The starting design is an antibody Fv that sits against a short helix and neighbouring strands and loops of the archaeal large ribosomal subunit protein eL33. All structures and binding effects here come from prediction, with no laboratory measurement behind them.

Target sequence: MKGIILNYARGKHNQRNHHMLIEIEGVKSREEASRFIGRKVIWKSKTGKKIMGKIVKPHGEKGVVRARFDIGLPGQALGDEVLIR

Starting design: VH: EVQLVQSGAEVKKPGESLKISCKGSGYNVKSSRLSWVRQMPGKGLEWMGFIIFKRNVINYAPSFQGQVTISADKSISTAYLQWSSLKASDTAMYYCARLRYYGPGSPDYSWGQGTLVTVSS VL: DIQMTQSPSSLSASVGDRVTITCRASQSISDYLAWYQQKPGKAPKLLIYAGSSLLSGVPSRFSGSGSGTDFTLTISSLQPEDFATYYCQQLDELPFTFGQGTKVEIK

Predicted starting complex, target first:
Amino acid sequence: MKGIILNYARGKHNQRNHHMLIEIEGVKSREEASRFIGRKVIWKSKTGKKIMGKIVKPHGEKGVVRARFDIGLPGQALGDEVLIR
Amino acid sequence: EVQLVQSGAEVKKPGESLKISCKGSGYNVKSSRLSWVRQMPGKGLEWMGFIIFKRNVINYAPSFQGQVTISADKSISTAYLQWSSLKASDTAMYYCARLRYYGPGSPDYSWGQGTLVTVSS
Amino acid sequence: DIQMTQSPSSLSASVGDRVTITCRASQSISDYLAWYQQKPGKAPKLLIYAGSSLLSGVPSRFSGSGSGTDFTLTISSLQPEDFATYYCQQLDELPFTFGQGTKVEIK
Repeated sequence: MKGIILNYARGKHNQRNHHMLIEIEGVKSREEASRFIGRKVIWKSKTGKKIMGKIVKPHGEKGVVRARFDIGLPGQALGDEVLIR
Repeated sequence: EVQLVQSGAEVKKPGESLKISCKGSGYNVKSSRLSWVRQMPGKGLEWMGFIIFKRNVINYAPSFQGQVTISADKSISTAYLQWSSLKASDTAMYYCARLRYYGPGSPDYSWGQGTLVTVSS
Repeated sequence: DIQMTQSPSSLSASVGDRVTITCRASQSISDYLAWYQQKPGKAPKLLIYAGSSLLSGVPSRFSGSGSGTDFTLTISSLQPEDFATYYCQQLDELPFTFGQGTKVEIK
């Protein structure tokens, strides 16, 4: 299952980049999105680094969720795909 | 191979509106992001902001927030940069660019050819 | 915003010279840095990404090094086609700021 990193979830000083908004492919409602709470998300860098996170809650009424990553993602990750397990 | 083709050069007067375009082809542009970069005559490169096509999510550089509008129509793989009221100081070359260097595989990047915007009385 | 300071702003060099350009970030950006070459009237070209990764098709005389705040672009033996302006860009934190550029001119 794949998702797209859309934006930072909080703050304007990048200290909030542990939390990201992710649109889940094929998910169209908050109810569907809620079923993903607790699932792992993986961002993989070009150099093979993996940054892991978890889906923590739905965001809005569509297929967007908030995920918390173990390490803050670089701004370059915005618009990248993530793997959802 | 990904190509970004920008709209042609523009000569405008202060106060006029303008919308320039950047059309992508080749790669799956529906999942990509597109940056706009300004270069004033004889000056360096300035990152203006980007749009993520999936949900039209826009991030502006602070100095460009409220000065321009970035938008897109993903059905035709096209991004736009728009002014409601041009100033002489908007005279510059404007590039669109895909600047994706982090992710699996080779870097996925391309630059449009540029759109020269001239704003003079 | 992360300030990117390039040094020098310009330099003159001869064909065959070793050229070194530095880029300093105002805070750590890990390795999220790219180097570009730009010739007059042309769009920039990517040379180096991730601080040190050479883009396929870029001549091996170009190399990048550094991590954190201090980054270096090196041209081991300058060629006639290398006279251009070089920019660094950080891609760690919005806005994705560029350095002010380094113009490399023929001596």

Binder residues carry H: or L: for the heavy or light chain, target residues have no prefix, and numbering runs sequentially along each chain.

The backbone of CDR-L3 hydrogen-bonds to helical Gly75 and Gln76, while H:Arg33 reaches the backbone of Gln76 and Leu78. CDR-H2 covers Leu6, Leu78 and Glu23, and CDR-H3 lies along Trp43 and Lys46. This is the first baseline, the best design so far, from which each mutant is made.

Changing L:Asp92 to Pro in CDR-L3 makes the modelled interaction weaker. The backbone hydrogen bond to Gly75 survives, so the contacts do not explain the loss. Proline may restrict the loop unfavorably, or the acidic charge may be missed.

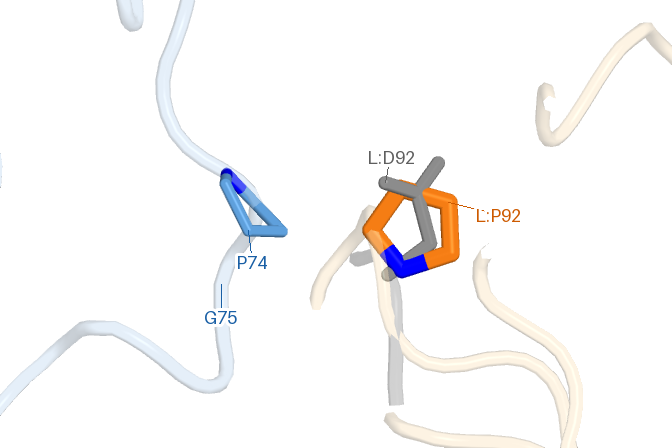
L:Asp92 to Pro near Pro74 and Gly75, with the old side chain gray, the new one orange and target residues blue. Only one of the repeated predictions is pictured each time, with dashes for its possible hydrogen bonds; the description keeps to bonds found in a majority of the models.

With L:Leu94 to His, also in CDR-L3, the modelled interaction stays about the same. Leucine only grazes Tyr8 and Leu78, whereas histidine rests against Gln15 and hydrogen-bonds to it. Two heavy-chain hydrogen bonds to Gln76 disappear, perhaps cancelling the gain. The edit is not kept.

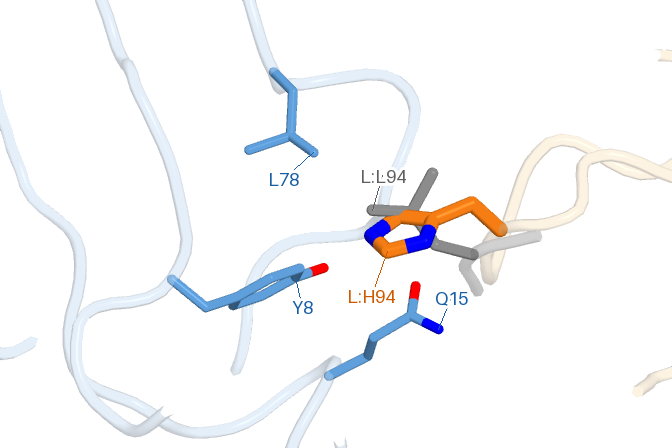
L:Leu94 to His, with Tyr8, Gln15 and Leu78.

H:Ser106 to Gly in CDR-H3 makes the modelled interaction stronger, and this mutant becomes the baseline. Serine merely brushes Lys46, and glycine has no lasting contact. L:Tyr32 gains packing on Gln76, although two hydrogen bonds to Gln76 and the salt bridge from H:Arg100 to Asp80 go. Glycine's backbone freedom may let the loop settle more comfortably.

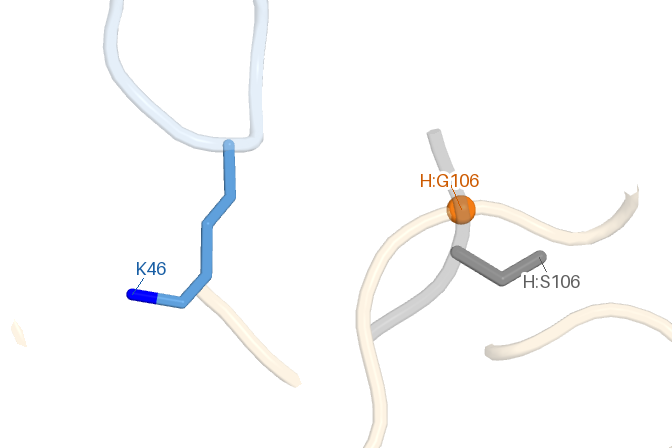
H:Ser106 to Gly beside Lys46.

When H:Arg33 goes to Tyr in CDR-H1, the modelled interaction gets weaker. Arginine lies against Gln76 and donates hydrogen bonds to the backbone of Gln76 and Leu78. The rigid ring replaces none of this and only skims Gly79.

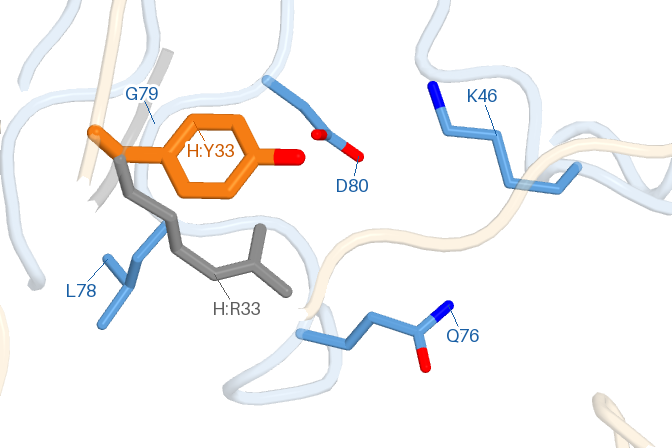
H:Arg33 to Tyr, with Gln76, Leu78 and Gly79.

H:Arg33 to Met also gives a weaker modelled interaction. Methionine is long and flexible, but its side chain cannot donate hydrogen bonds and hardly meets Leu78. Reach alone seems insufficient.

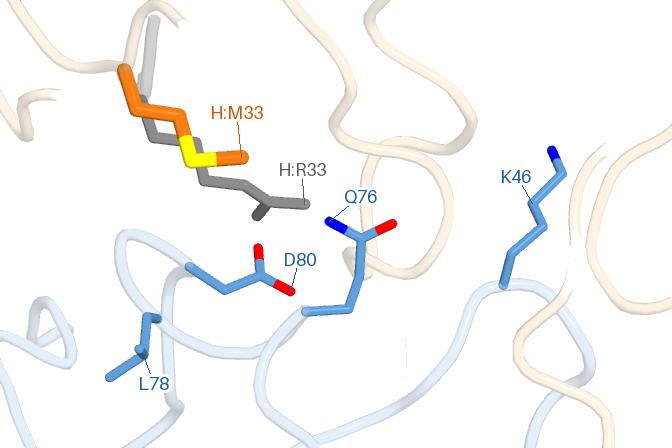
H:Arg33 to Met near Gln76 and Leu78.

After H:Arg33 to Glu, the modelled interaction gets much weaker, and the binder cannot be placed reliably. A carboxylate would plausibly be repelled by the backbone oxygens that arginine engages, and by nearby Asp80.

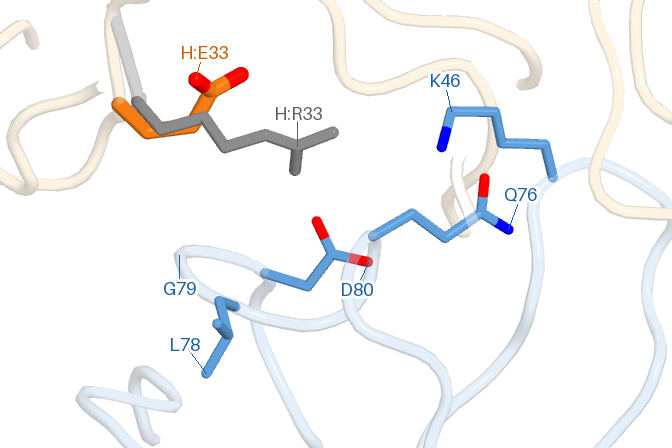
H:Arg33 to Glu, laid onto the baseline pose beside Gln76, Leu78 and Asp80.

The CDR-L1 edit L:Tyr32 to Pro leaves the modelled interaction far weaker. Both residues touch Pro74 and Gln76, while L:Glu93 shifts from Gln15 to Arg16. So small a rearrangement hardly explains the drop, which may reflect lost aromatic surface or a strained loop.

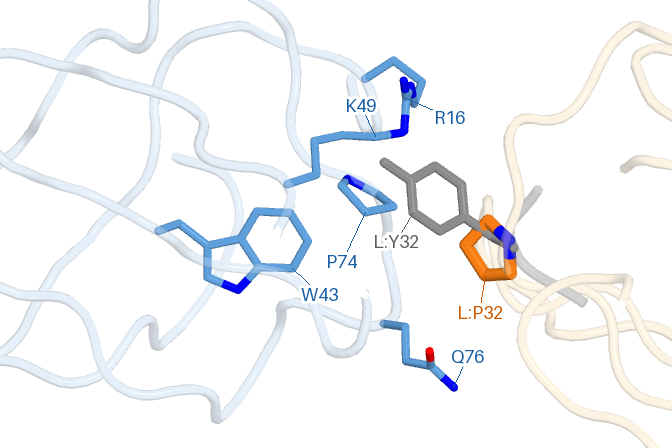
L:Tyr32 to Pro, with Arg16, Pro74 and Gln76.

Combining H:Ser31 to Tyr, H:Phe50 to Asn and H:Tyr102 to Ala makes the modelled interaction much weaker. H:Tyr31 gains packing on Ile4, and H:Ala102 meets Trp43 and Gln76, whereas the baseline tyrosine bonds to Glu81. In CDR-H2, H:Asn50 loses Leu78, and H:Ile52 and H:Val57 leave Leu6. Uncovering these leucines is a plausible cost, though no edit is isolated.

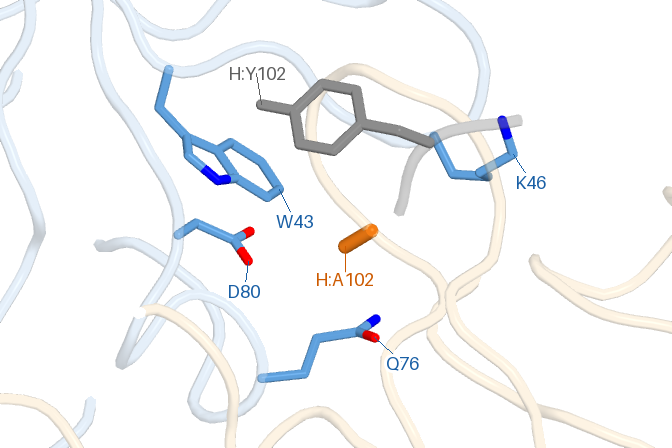
H:Tyr102 to Ala near Trp43 and Gln76, with the old binder laid onto the new pose.

With L:Tyr32 to Trp, the modelled interaction gets weaker. The larger ring keeps Pro74 and Gln76 and adds Trp43 and Ser45, so wider contact does not ensure a better fit. Tyrosine's size or hydroxyl may suit this spot better.

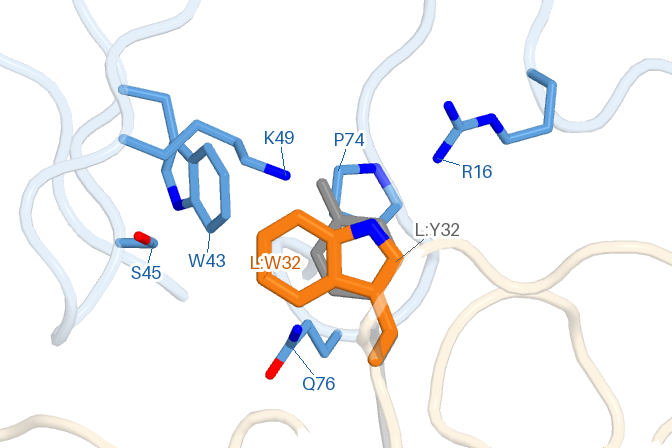
L:Tyr32 to Trp among Trp43, Ser45, Pro74 and Gln76.

Changing H:Arg33 to Gln yields a weaker modelled interaction. The amide keeps the hydrogen bond to the Leu78 backbone but loses Gln76, and a restored salt bridge from H:Arg100 to Asp80 does not compensate. Arginine's broad, charged tip appears best able to span both backbone sites.

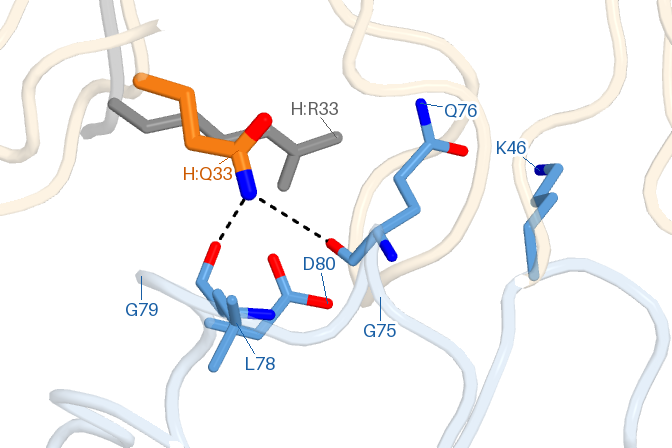
H:Arg33 to Gln, with Gln76, Leu78 and Asp80.

L:Phe96 to Asn in CDR-L3 makes the modelled interaction much weaker, leaving no dependable pose. Phenylalanine rests on Gly75, where the absence of a side chain lets a flat ring approach the helix. A small polar amide probably cannot supply that cover.

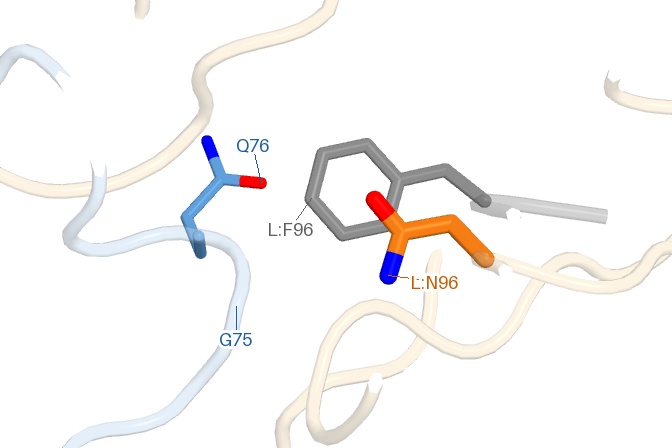
L:Phe96 to Asn beside Gly75 and Gln76.

For L:Leu94 to Phe, the modelled interaction comes out weaker. In this baseline leucine already contacts Gln15 and bonds to it through the backbone. Phenylalanine keeps both and adds Gly75 and Leu78, but H:Val57 loses Asn7, so the extra bulk may disturb CDR-H2.

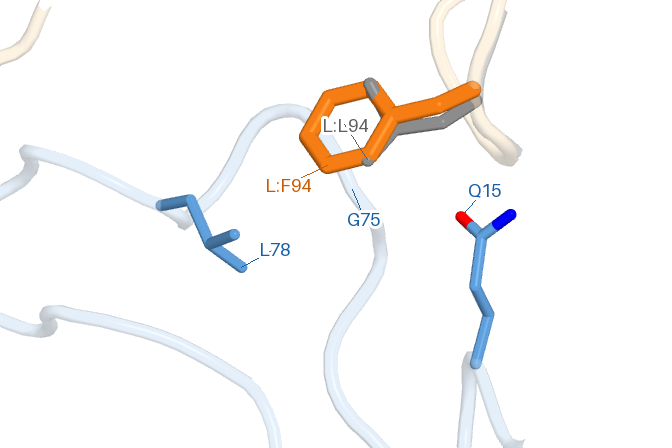
L:Leu94 to Phe, with Gln15, Gly75 and Leu78.

On changing H:Ser31 to Thr in CDR-H1, the modelled interaction gets stronger, and the edit joins the baseline. Serine lightly touches Ile4, Gly79 and Glu81, while threonine has no consistent partner, and H:Arg33 stops packing against Gln76. The contacts do not explain the gain; the branched side chain may steady the loop.

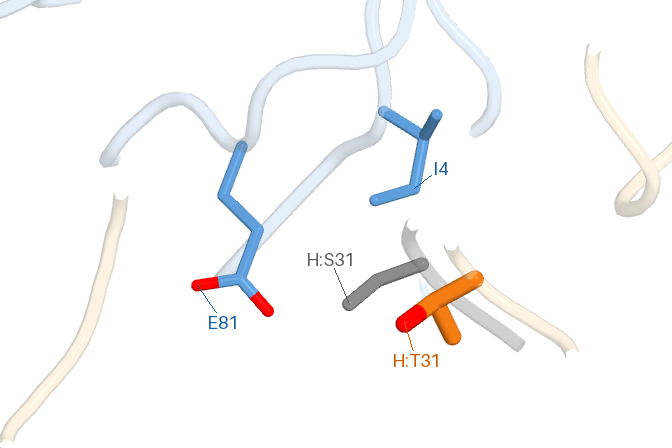
H:Ser31 to Thr near Ile4 and Glu81.

Together, H:Arg33 to Tyr, H:Arg55 to Lys and H:Tyr102 to Asn make the modelled interaction weaker. H:Tyr33 loses the bonds to the target backbone, and H:Lys55 stays on Leu6 and Glu23 without arginine's salt bridge. H:Asn102 makes only glancing contacts, where the baseline tyrosine now has no steady ones. The H:Tyr33 edit is unfavorable alone, but the others' shares are unknown.

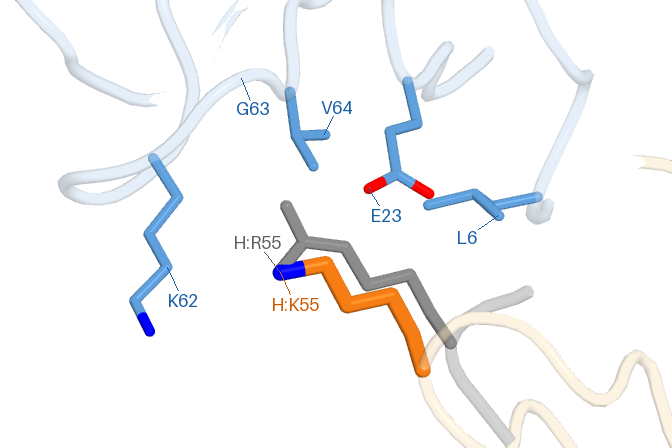
H:Arg55 to Lys, with Leu6, Glu23 and Lys62.

H:Pro104 to Ser in CDR-H3 results in a weaker modelled interaction. Proline has no regular partner, whereas serine forms a backbone hydrogen bond with Lys44. The loop also gains contacts with Trp43 and Asp80, but L:Tyr32 loses Gln76. That loss, or the loss of proline's rigidity, may outweigh the additions.

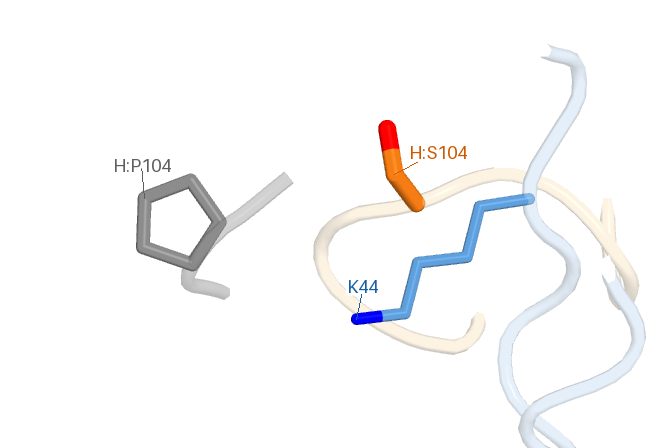
H:Pro104 to Ser near Lys44, with the old binder laid onto the new pose.

With H:Arg55 to Ile, H:Tyr102 to Leu and L:Tyr32 to Asn, the modelled interaction gets far weaker. Isoleucine keeps Leu6 but gives up Lys62 and the Glu23 salt bridge, while H:Ile52 loses Leu6 and H:Lys54 loses Glu23. H:Leu102 just brushes Lys46, and L:Asn32 trades packing on Gln76 for a hydrogen bond. A loosened CDR-H2 may contribute, but the edits cannot be separated.

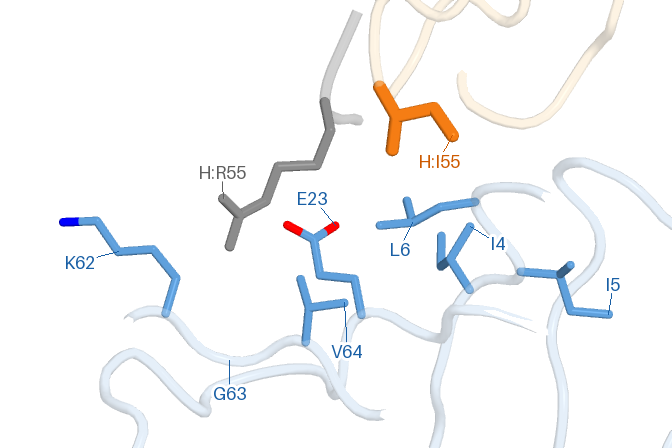
H:Arg55 to Ile beside Leu6, Glu23 and Lys62.

The mutant with H:Lys54 to Ser, H:Arg100 to Lys and L:Leu91 to Gly shows a stronger modelled interaction, and all three edits enter the baseline. In CDR-H2, serine hydrogen-bonds to Glu23, which lysine only leans against. Neither H:Arg100 nor H:Lys100 holds a target contact. L:Gly91 sheds leucine's packing on Gln76 but keeps the backbone bond. A short hydroxyl may suit the carboxylate, or glycine may relieve crowding, but the credit belongs to the set.

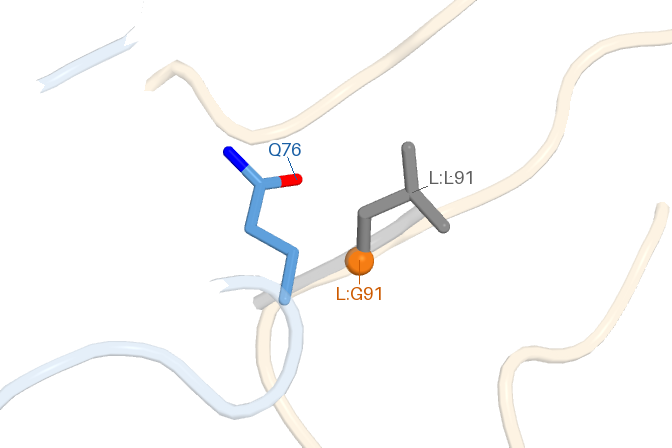
L:Leu91 to Gly beside Gln76.

Combining H:Phe50 to Leu, H:Ser54 to Tyr and H:Leu99 to Ala leaves the modelled interaction much weaker. H:Leu50 scarcely reaches Leu78, and H:Tyr54 exchanges the Glu23 hydrogen bond for packing on Ile4 and Glu23. In CDR-H3, H:Ala99 and H:Pro107 both lose Lys46. Any of these losses could contribute.

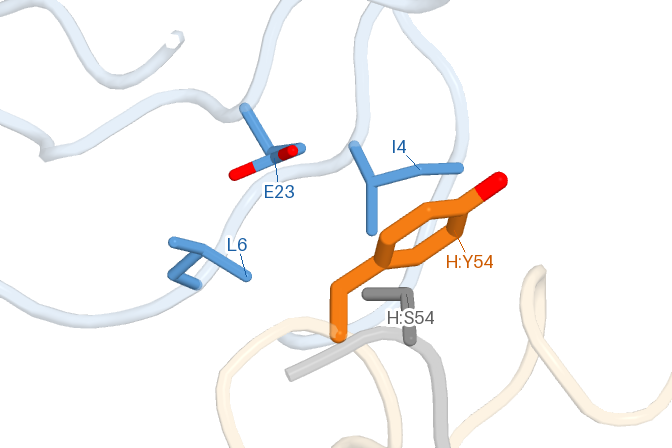
H:Ser54 to Tyr, with Ile4, Leu6 and Glu23.

The best design carries H:Ser31 to Thr, H:Lys54 to Ser, H:Arg100 to Lys, H:Ser106 to Gly and L:Leu91 to Gly. Its modelled interaction is much stronger than the starting design's, and its interface is confidently predicted.

Final design: VH: EVQLVQSGAEVKKPGESLKISCKGSGYNVKTSRLSWVRQMPGKGLEWMGFIIFSRNVINYAPSFQGQVTISADKSISTAYLQWSSLKASDTAMYYCARLKYYGPGGPDYSWGQGTLVTVSS VL: DIQMTQSPSSLSASVGDRVTITCRASQSISDYLAWYQQKPGKAPKLLIYAGSSLLSGVPSRFSGSGSGTDFTLTISSLQPEDFATYYCQQGDELPFTFGQGTKVEIK

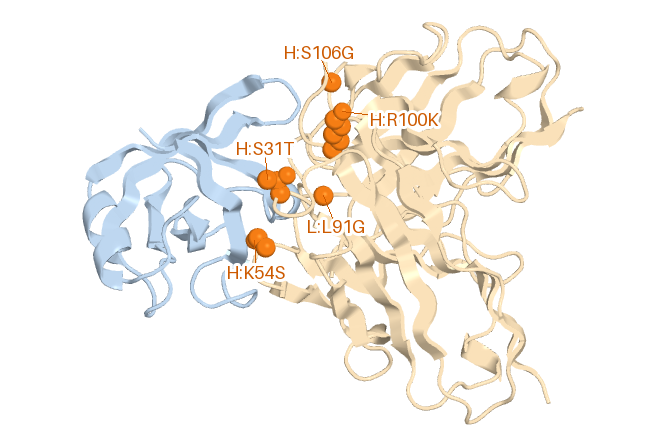
The final complex, with the target pale blue, the binder pale orange and side chains that differ from the start as orange spheres.

The predictions favor a binder that grips the target from Pro74 to Leu78. That means arginine at H:33 to bond to the Gln76 and Leu78 backbone, phenylalanine at L:96 over Gly75, and tyrosine at L:32 against Pro74 and Gln76. Positions L:91 and L:92 add backbone hydrogen bonds, for which glycine suffices at L:91.

Alongside, they favor hydrophobic cover of Leu6 and Leu78 by H:Phe50, H:Ile52 and H:Val57, polar partners for Glu23 in H:Ser54 and H:Arg55, and CDR-H3 packing around Lys46, although this evidence comes from contacts and combined edits. Threonine at H:31 and glycine at H:106 help, possibly through loop shape. They disfavor replacing H:Arg33, especially with an acid, as well as a small polar residue at L:96, proline at L:32 or L:92, serine at H:104, and extra aromatic bulk from tryptophan at L:32 or phenylalanine at L:94, even where contacts are gained.